Substitutions in a minibinder designed against RadC

The target was the DNA repair protein RadC from a Bacteroidales bacterium.

Target sequence: MTKNIKLLHAEERPREKLMSKGASALTCAELIAILLRSGHANLNAIDLSREILLKAGNSLNILSTFTAHQLMRINGVGQAKALSILAAFELGRRMAAEIPEPMPQIHSSIQVNGIMSPIISNLPHEECWVLYLNRSNRLIGKERVSQGGISSTIFDIRIIVKKAVEHLATGIILVHNHPSGNPRPSGEDMRQTEALRDAAALFDISLTDHIIISKNKFYSFSDENL

Starting binder sequence: SAREIAKELFDLQIDKVKTPADKLIVKWGFVGVIASNPKEGAQKYVDIIRKLIDKGKVDLTEKEYKEVMRKFDEMLEEFEKEEKERKKNN

Here is the predicted structure of the unmutated complex.
């Protein structure tokens, strides 16, 4: 059914709908209409897009197999419109062919140092970071939770536990740096580690390790049976 | 230590708190003892547990009630002693 432009005025403008409601709110025809930019003399862009989909049996898989010449047989589809459609499907194929980087499974302090040393090992000030782990010990996130002064790392245990719960983490790893070059924990580091372990355990979250990174060295509480 | 006493108090009563929602309130109160100014956190923790007991939301025997009340005093006194020692050493 072809509708005139007047009936499409407010609520059927695909670009405005994309901006206000996001891409998931649009139909396939509306998404294709954005790629086409405009219709032609007797069809608006949405109606032309519906016709293109109909020629492909309303299947994106079938449409993705069309050549430029097959698309151009459709009245209103010139070379520019056909190439826009072809380019969109090629980007989709490339995206699908990319293998998602697997969430790394963390089972050693060396892995944690490899992840975090490039980020914090050479900083002139202390930063404290938390790695969030799922039940399989896969890294599901990492965040900076404090940046401290010269003499101590200050972090709020309540914020760390809150964020771990928000990530649905079952394990966390605490990581911070010592700009001094000495990776050994201070007395305060020891006390704060124990306090964080106790607090996280209340929510069934394990503090699996605390890693202190200093230039080209690191210290692991877990490796030292702490 | 004051934190050890706070943990003993937690263990005495947490499983006897009647609802999951009230257990969660107690758990966050205990995080406050661990994480924040120990004296202020300890007082808020005591206040939380006392309020739940007063509302009948914690299933304590008479013996357990007396032990909980004694632990309140022990915990607050120990935190007070530890605060004084920190100031003396600074």
């Amino acid at each position: 059914m072809t509708k005139n432009i007047k009936l499409l005025h407010a609520e059927e403008r695909p670009r405005e709908k994309l901006m206000s409601k996001g891409a998931s709110a649009l139909t396939c025809a509306e998404l294709i209409a954005i790629l086409l930019r405009s219709g032609h003399a007797n069809l608006n862009a949405i109606d032309l897009s519906r016709e293109i989909l109909l020629k492909a049996g309303n299947s994106l898989n079938i449409l993705s197999t069309f050549t430029a010449h097959q698309l151009m047989r459709i009245n209103g589809v010139g070379q520019a419109k056909a190439l826009s459609i072809l380019a969109a499907f090629e980007l989709g194929r490339r995206m699908a062919a990319e293998i998602p980087e697997p969430m790394p499974q963390i089972h050693s302090s060396i892995q944690v140092n490899g992840i975090m040393s490039p980020i914090i090992s050479n900083l002139p000030h202390e930063e404290c970071w938390v790695l969030y782990l799922n039940r399989s010990n896969r890294l599901i996130g990492k965040e900076r939770v404090s940046q401290g002064g010269i003499s101590s790392t200050i972090f709020d245990i309540r914020i760390i536990v809150k964020k771990a719960v928000e990530h649905l983490a079952t394990g966390i790893i605490l990581v911070h740096n010592h700009p001094s070059g000495n990776p050994r924990p201070s007395g305060e580091d020891m006390r704060q580690t124990e306090a964080l372990r106790d607090a996280a355990a209340l929510f069934d979250i394990s503090l699996t390790d605390h890693i202190i990174i200093s230039k080209n060295k690191f210290y692991s509480f877990s490796d030292e049976n702490l | 230590s004051a934190r050890e006493i706070a943990k003993e108090l937690f263990d005495l009563q947490i499983d006897k708190v009647k609802t999951p929602a009230d257990k969660l309130i107690v758990k966050w109160g205990f995080v406050g003892v661990i994480a924040s100014n120990p004296k202020e956190g300890a007082q808020k923790y005591v206040d939380i547990i006392r309020k739940l007991i007063d509302k009948g939301k914690v299933d304590l025997t008479e013996k357990e009630y007396k032990e909980v009340m004694r632990k309140f005093d022990e915990m607050l006194e120990e935190f007070e002693k530890e605060e004084k020692e920190r100031k003396k050493n600074n």

All structures and effects described here came from computed predictions, not measurements.

Trial 1 introduced Lys27→Asp + Val31→Ile into the binder's second helix. Lys27 had hydrogen-bonded to the backbone of target Leu202 and rested on target Phe203, while Val31 lay against target Arg158, Ala199 and Phe203. In the prediction, the pair seemed to hurt binding, and the starting design was retained. The variant could not be placed reliably on the target. Aspartate cannot donate lysine's hydrogen bond, and isoleucine may have crowded its site, but the two effects were not separated.

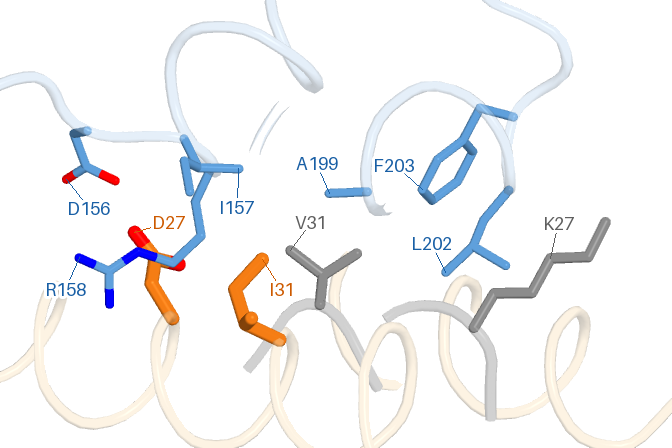
Lys27→Asp + Val31→Ile near target Arg158, Ala199, Leu202 and Phe203, with old side chains in gray, new ones in orange and target residues in blue. Throughout, dashed lines are the polar contacts of just the one model drawn; the text goes by what most predictions agree on, which may be fewer bonds.

Trial 2 made Lys27→Leu alone, replacing the same contact with target Leu202 and Phe203. The substitution weakened predicted binding and was dropped. No dependable binding arrangement emerged. Hydrophobicity alone appeared insufficient here, perhaps because leucine lacks lysine's reach and terminal amine.

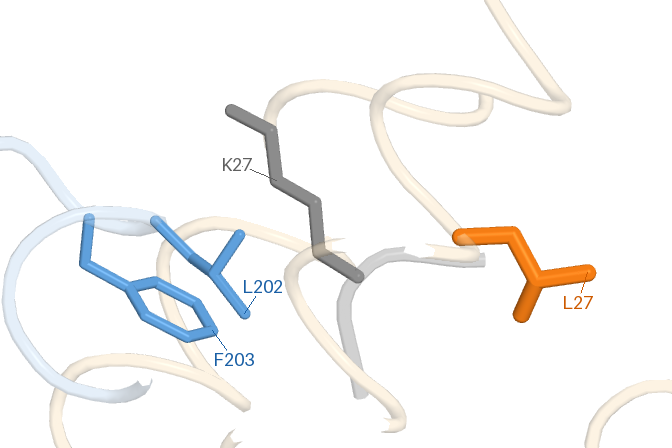
Lys27→Leu beside target Leu202 and Phe203, with the variant superimposed on the earlier design's pose.

Trial 3 combined Arg3→Gln + Trp28→Tyr. Arg3, in the first helix, had formed a salt bridge with target Asp198, and Trp28, in the second, had covered target Val161, Lys162 and Phe203. Once both were introduced, the design became a weaker binder in the prediction and was set aside. Its position on the target was uncertain. Loss of the positive charge, the smaller ring, or both could have been responsible.

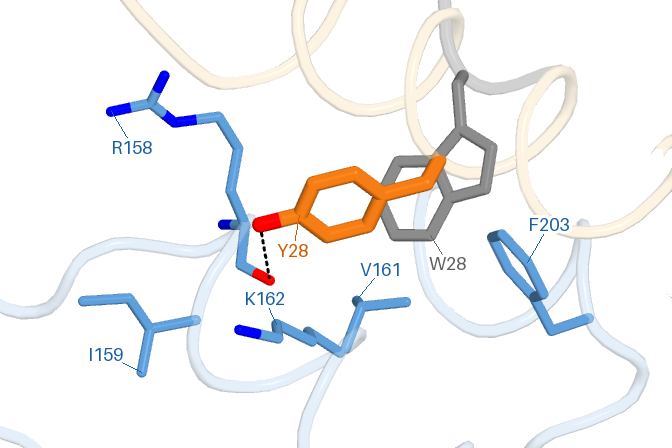
Trp28→Tyr near target Val161, Lys162 and Phe203.

Trial 4 tested Phe30→Met + Asp54→Lys. Phe30, in the second helix, had leaned on target Leu202, whereas Asp54, in the third, had no persistent partner on the target. After these substitutions, the binder was predicted to bind more tightly, and both were carried forward. Met30 still met Leu202, Lys54 stayed out of the interface, and binder Lys7 gained a salt bridge with target Asp198. Flexible methionine may have fitted against the leucine more easily than a rigid ring, although this trial did not isolate it.

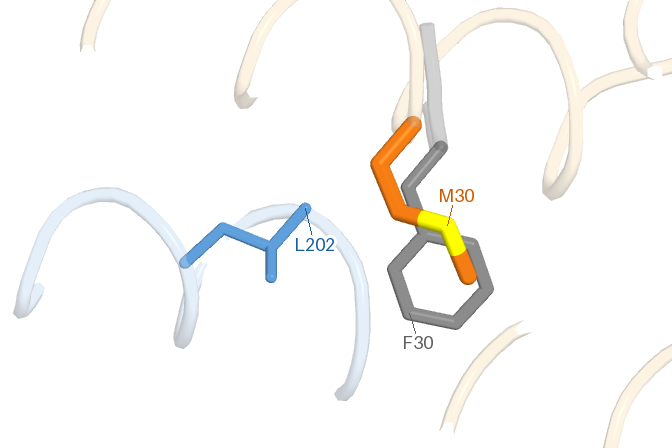
Phe30→Met beside target Leu202.

Trial 5 made Trp28→Phe, changing the ring that lay across target Val161, Lys162 and Phe203. Bearing this substitution, the binder was expected to bind less strongly than the best design so far, so tryptophan stayed. The modelled complex was too uncertain to assign contacts. The larger indole of tryptophan probably spanned this patch better than a single ring, an interpretation also consistent with the earlier tyrosine variant.

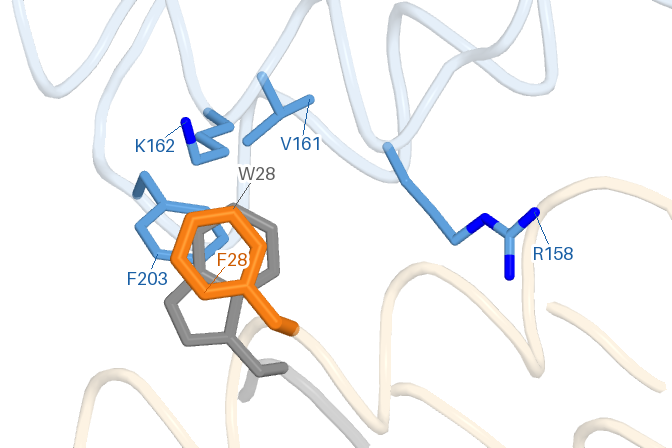
Trp28→Phe with target Arg158, Val161, Lys162 and Phe203.

Trial 6 introduced Ser36→Gly in the second helix, where serine had only grazed target Arg158. The predicted interface was better than that of the best design so far, and glycine was adopted. Gly36 made no lasting target contact, and the salt bridge from binder Lys7 to target Asp198 disappeared. The contacts did not explain the improvement.

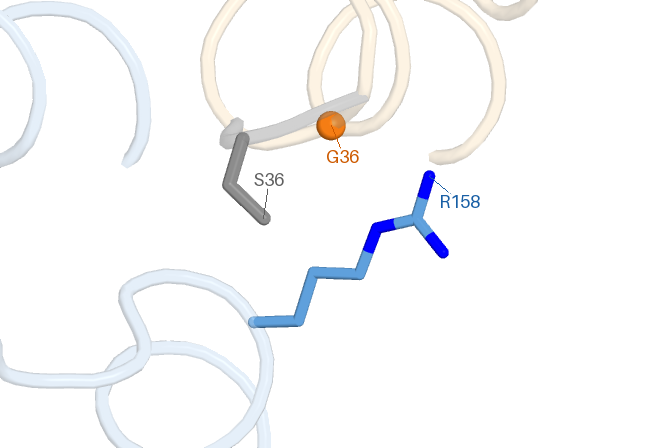
Ser36→Gly near target Arg158.

Trial 7 paired Gly32→Asp + Gly41→Glu, in the second and third helices respectively. Neither glycine had consistently touched the target. The pair seemed to help predicted binding and was kept. Asp32 formed a salt bridge with target Arg158, while Glu41 found no steady partner. Elsewhere, binder Arg3 settled against target Ala195, binder Lys7 packed against target Asp198 and regained its salt bridge, and binder Lys27 lost its backbone hydrogen bond. Pairing a carboxylate with the positively charged Arg158 was a plausible source of the gain, though the substitutions were made together.

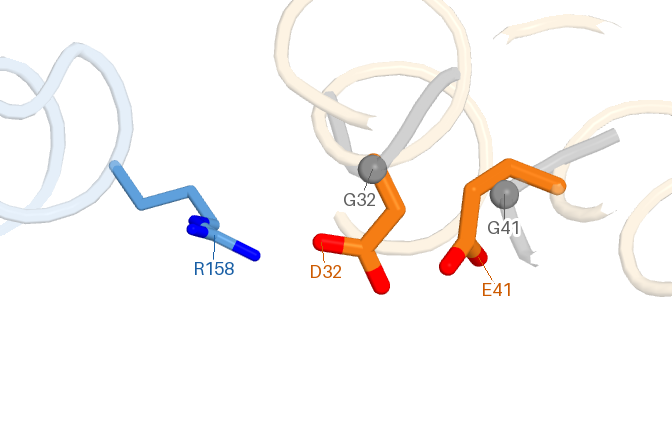
Gly32→Asp + Gly41→Glu with target Arg158.

Trial 8 made Leu24→Asp + Asp32→Lys in the second helix. Leu24 by then only brushed target Phe203, and Asp32 held the salt bridge to target Arg158. The substitutions left predicted binding about as it was and were not adopted. Asp24 and Lys32 made only glancing contact with Phe203 and Arg158 respectively, and binder Val31 lost its packing against Phe203. The contacts did not explain why the charge reversal was tolerated, but the salt bridge appeared dispensable in this combination.

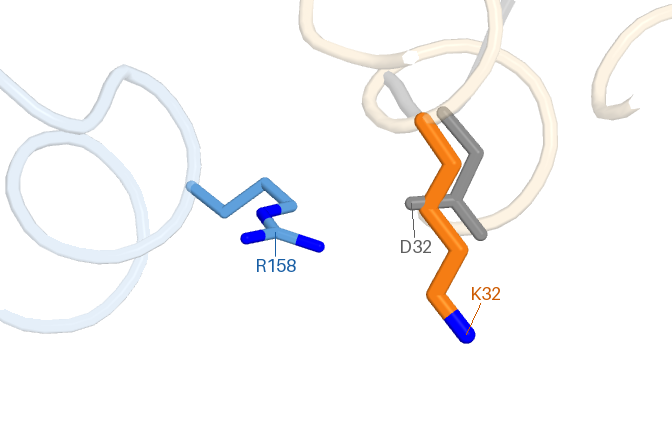
Asp32→Lys beside target Arg158.

Trial 9 tested Leu24→Met + Glu40→Lys. Leu24 had scarcely reached target Phe203, and Glu40, in the third helix, had no regular target contact. Once the pair was introduced, the design became a tighter binder in the prediction, and both substitutions were carried forward. Met24 packed against Phe203, while Lys40 remained unengaged. Methionine's longer, unbranched side chain probably closed the gap to the ring, although a contribution from the charge change could not be excluded.

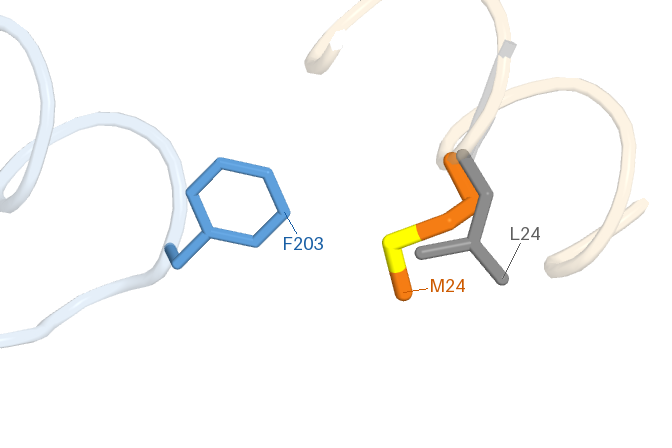
Leu24→Met beside target Phe203.

Trial 10 combined Phe10→Leu + Asp32→Val. Phe10, in the first helix, had rested on target Leu202, and Asp32 had paired with target Arg158. After the substitutions, the binder was predicted to bind far more loosely, and neither was kept. It had no well-defined placement on the target. Reduced hydrophobic coverage may have compounded the effect of putting a nonpolar, β-branched residue beside the arginine, but neither change could be singled out.

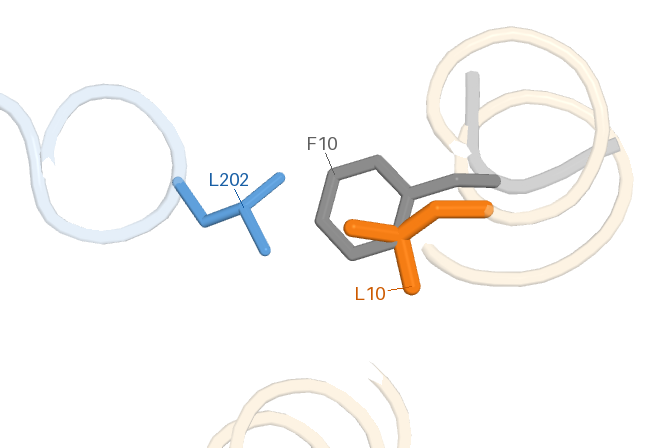
Phe10→Leu beside target Leu202.

Trial 11 made the reversion Asp32→Gly, removing the side chain that paired with target Arg158. Bearing glycine again, the binder was computed to bind less strongly, so Asp32 was retained. Gly32 hardly touched Arg158, which formed a salt bridge with binder Glu41 instead. This single substitution supported a contribution from aspartate relative to glycine, and the replacement bridge apparently did not compensate. Glycine may also have loosened the helix, a cost that the tolerated lysine would not have carried.

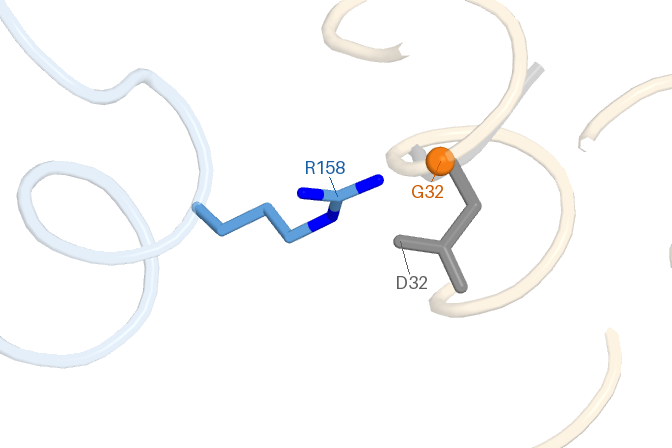
Asp32→Gly near target Arg158.

Trial 12 introduced Met24→Phe + Val31→Phe. Met24 had contacted target Phe203, and Val31 had sat among target Arg158, Ala199 and Phe203. The predicted interface was far worse than that of the best design so far, and the pair was discarded. No trustworthy complex was obtained. A ring may have been too bulky for the space valine occupied, in keeping with the earlier isoleucine variant, but position 31 was never changed alone.

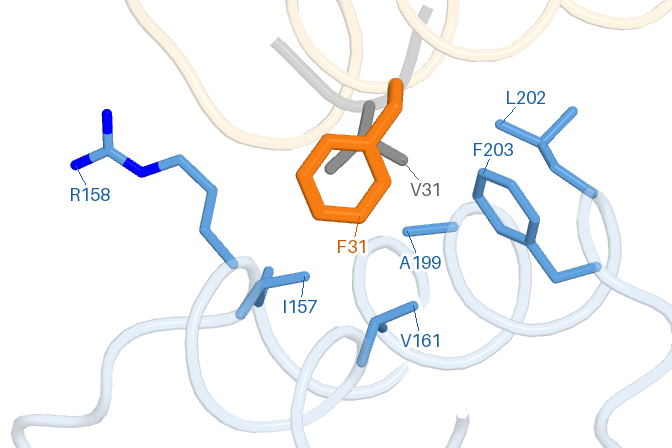
Val31→Phe among target Ile157, Arg158, Val161, Ala199, Leu202 and Phe203.

Trial 13 tested Arg3→Lys + Lys27→Tyr. Arg3 had formed a salt bridge with target Asp198. Lys27 lay on target Phe203 and, in this comparison, again showed its hydrogen bond to the backbone of target Leu202. The pair greatly weakened predicted binding and was rejected. The binding geometry was left unresolved. Lysine retains arginine's charge but offers fewer hydrogen-bonding arrangements, and tyrosine replaces a flexible cation with a bulky ring, so either could have disturbed the fit.

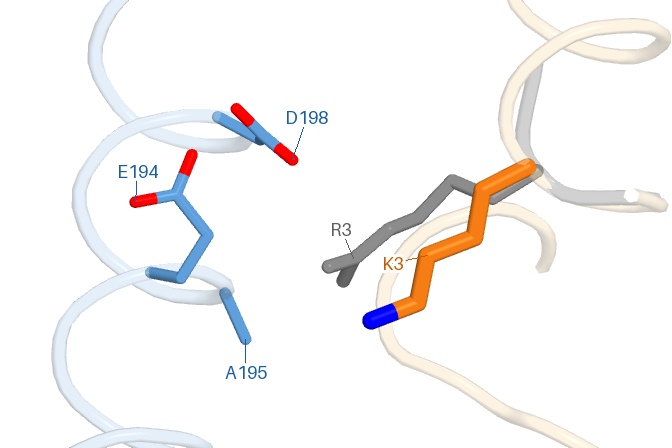
Arg3→Lys near target Glu194, Ala195 and Asp198, with the variant superimposed on the earlier design's pose.

Trial 14 made Pro38→Asn in the loop between the second and third helices, where proline had no sustained target contact. Once asparagine was introduced, the design became a tighter binder by prediction, and the substitution was kept. Asn38 likewise stayed off the interface, and binder Val31 lost its contact with target Ala199. These contacts did not account for the gain, though a less constrained loop may have let the helices settle more favorably.

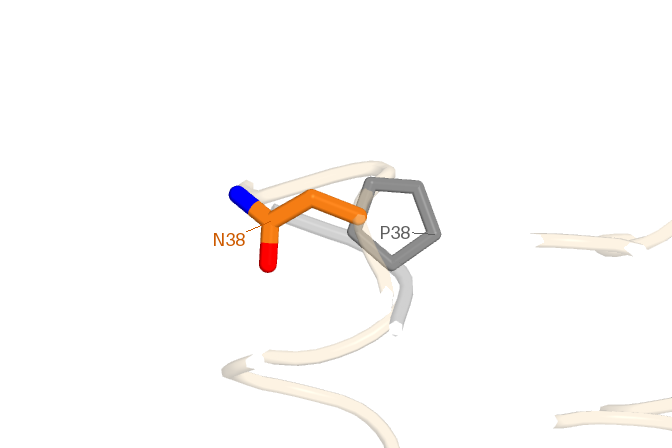
Pro38→Asn, with no target residue close enough to be drawn.

Trial 15 paired Phe10→Leu + Lys27→Arg, replacing residues that lay against target Leu202 and Phe203 respectively. After these changes, the binder was expected to bind more loosely, and they were not carried forward. Leu10 still touched Leu202, and Arg27 both packed against Phe203 and hydrogen-bonded to the Leu202 backbone. An added hydrogen bond therefore did not ensure improvement. Leucine's smaller surface or arginine's bulkier end may have outweighed it.

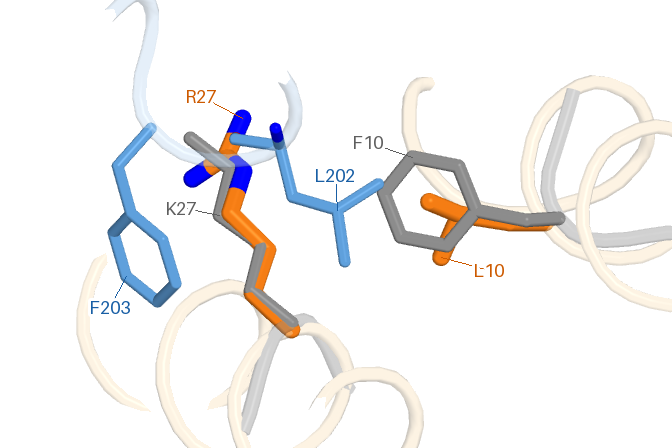
Phe10→Leu + Lys27→Arg with target Leu202 and Phe203.

Trial 16 combined Phe10→His + Ala35→Glu. Phe10 had covered target Leu202, and Ala35, in the second helix, had nestled against target Ile157 and Arg158. Bearing both substitutions, the binder was predicted to bind less strongly, and the pair was dropped. His10 kept the Leu202 contact, while Glu35 packed against Ile157 and hydrogen-bonded to its backbone. Binder Lys27 regained its hydrogen bond, and binder Trp28 and Val31 picked up target Arg158 and Ala199 respectively. The cost of partly burying polar groups against hydrophobic residues may have exceeded the value of these additions.

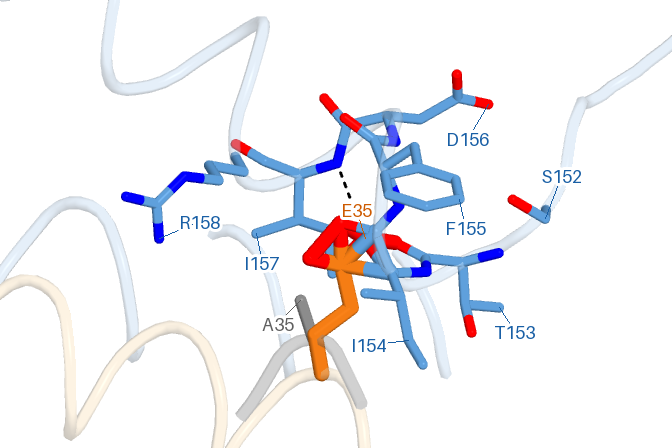
Ala35→Glu beside the target segment from Ser152 to Arg158.

Trial 17 made the reversion Met30→Phe, where methionine had rested on target Leu202. The computed interface was worse than that of the best design so far, and methionine remained. Phe30 also contacted Leu202 and binder Lys27 recovered its hydrogen bond, but binder Lys7 lost both its packing and its salt bridge with target Asp198. This isolated a preference for methionine, possibly because its flexibility allowed neighboring residues to sit better on the target.

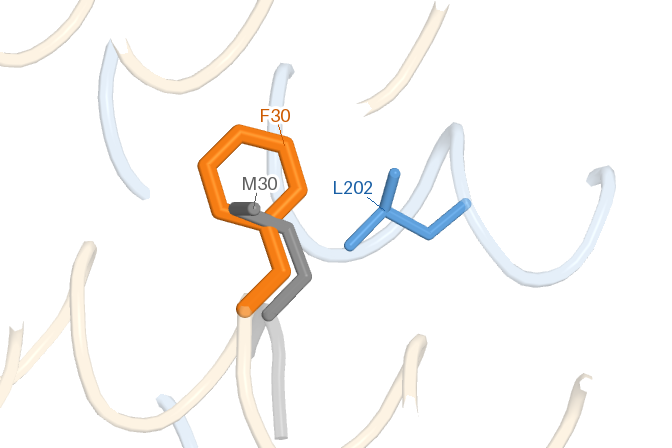
Met30→Phe beside target Leu202.

The best design overall came from trial 14 and carried Leu24→Met + Phe30→Met + Gly32→Asp + Ser36→Gly + Pro38→Asn + Glu40→Lys + Gly41→Glu + Asp54→Lys. It was predicted to bind far better than the starting design, and its interface was modelled with confidence.

Final binder sequence: SAREIAKELFDLQIDKVKTPADKMIVKWGMVDVIAGNNKKEAQKYVDIIRKLIKKGKVDLTEKEYKEVMRKFDEMLEEFEKEEKERKKNN

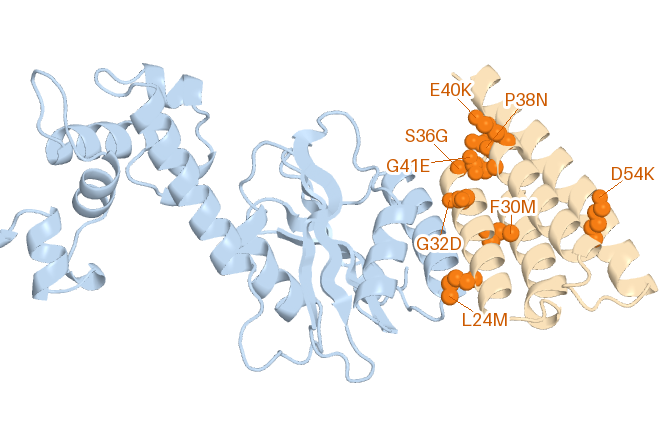
The final complex, with the target in pale blue, the binder in pale orange and side chains that differ from the start as orange spheres.

The predictions favored a binder that covered target Leu202 and Phe203 with aromatic and flexible side chains. Binder Phe10 and Met30 lay on Leu202, Met24 and Lys27 on Phe203, and the broad Trp28 ring extended to target Val161 and Lys162. Aliphatic binder residues completed the surface, with Val31 against target Arg158 and Phe203, Ile34 against target Ala195, Asp198 and Ala199, and Ala35 against target Ile157 and Arg158. Complementary charges flanked this patch, with binder Arg3 and Lys7 facing target Asp198 and binder Asp32 facing target Arg158, although that last pairing was not always required. Binder Gly36 and Asn38 were favored without steady target contacts.

Single substitutions in the binder argued against leucine at position 27, a smaller ring at 28, phenylalanine at 30 and glycine at 32. Less certainly, because the evidence came from paired substitutions, the predictions also disfavored enlarging Val31, replacing Arg3 or Phe10, and placing glutamate at 35. Overall, they appeared to favor side chains of suitable size and flexibility over additional hydrogen bonds.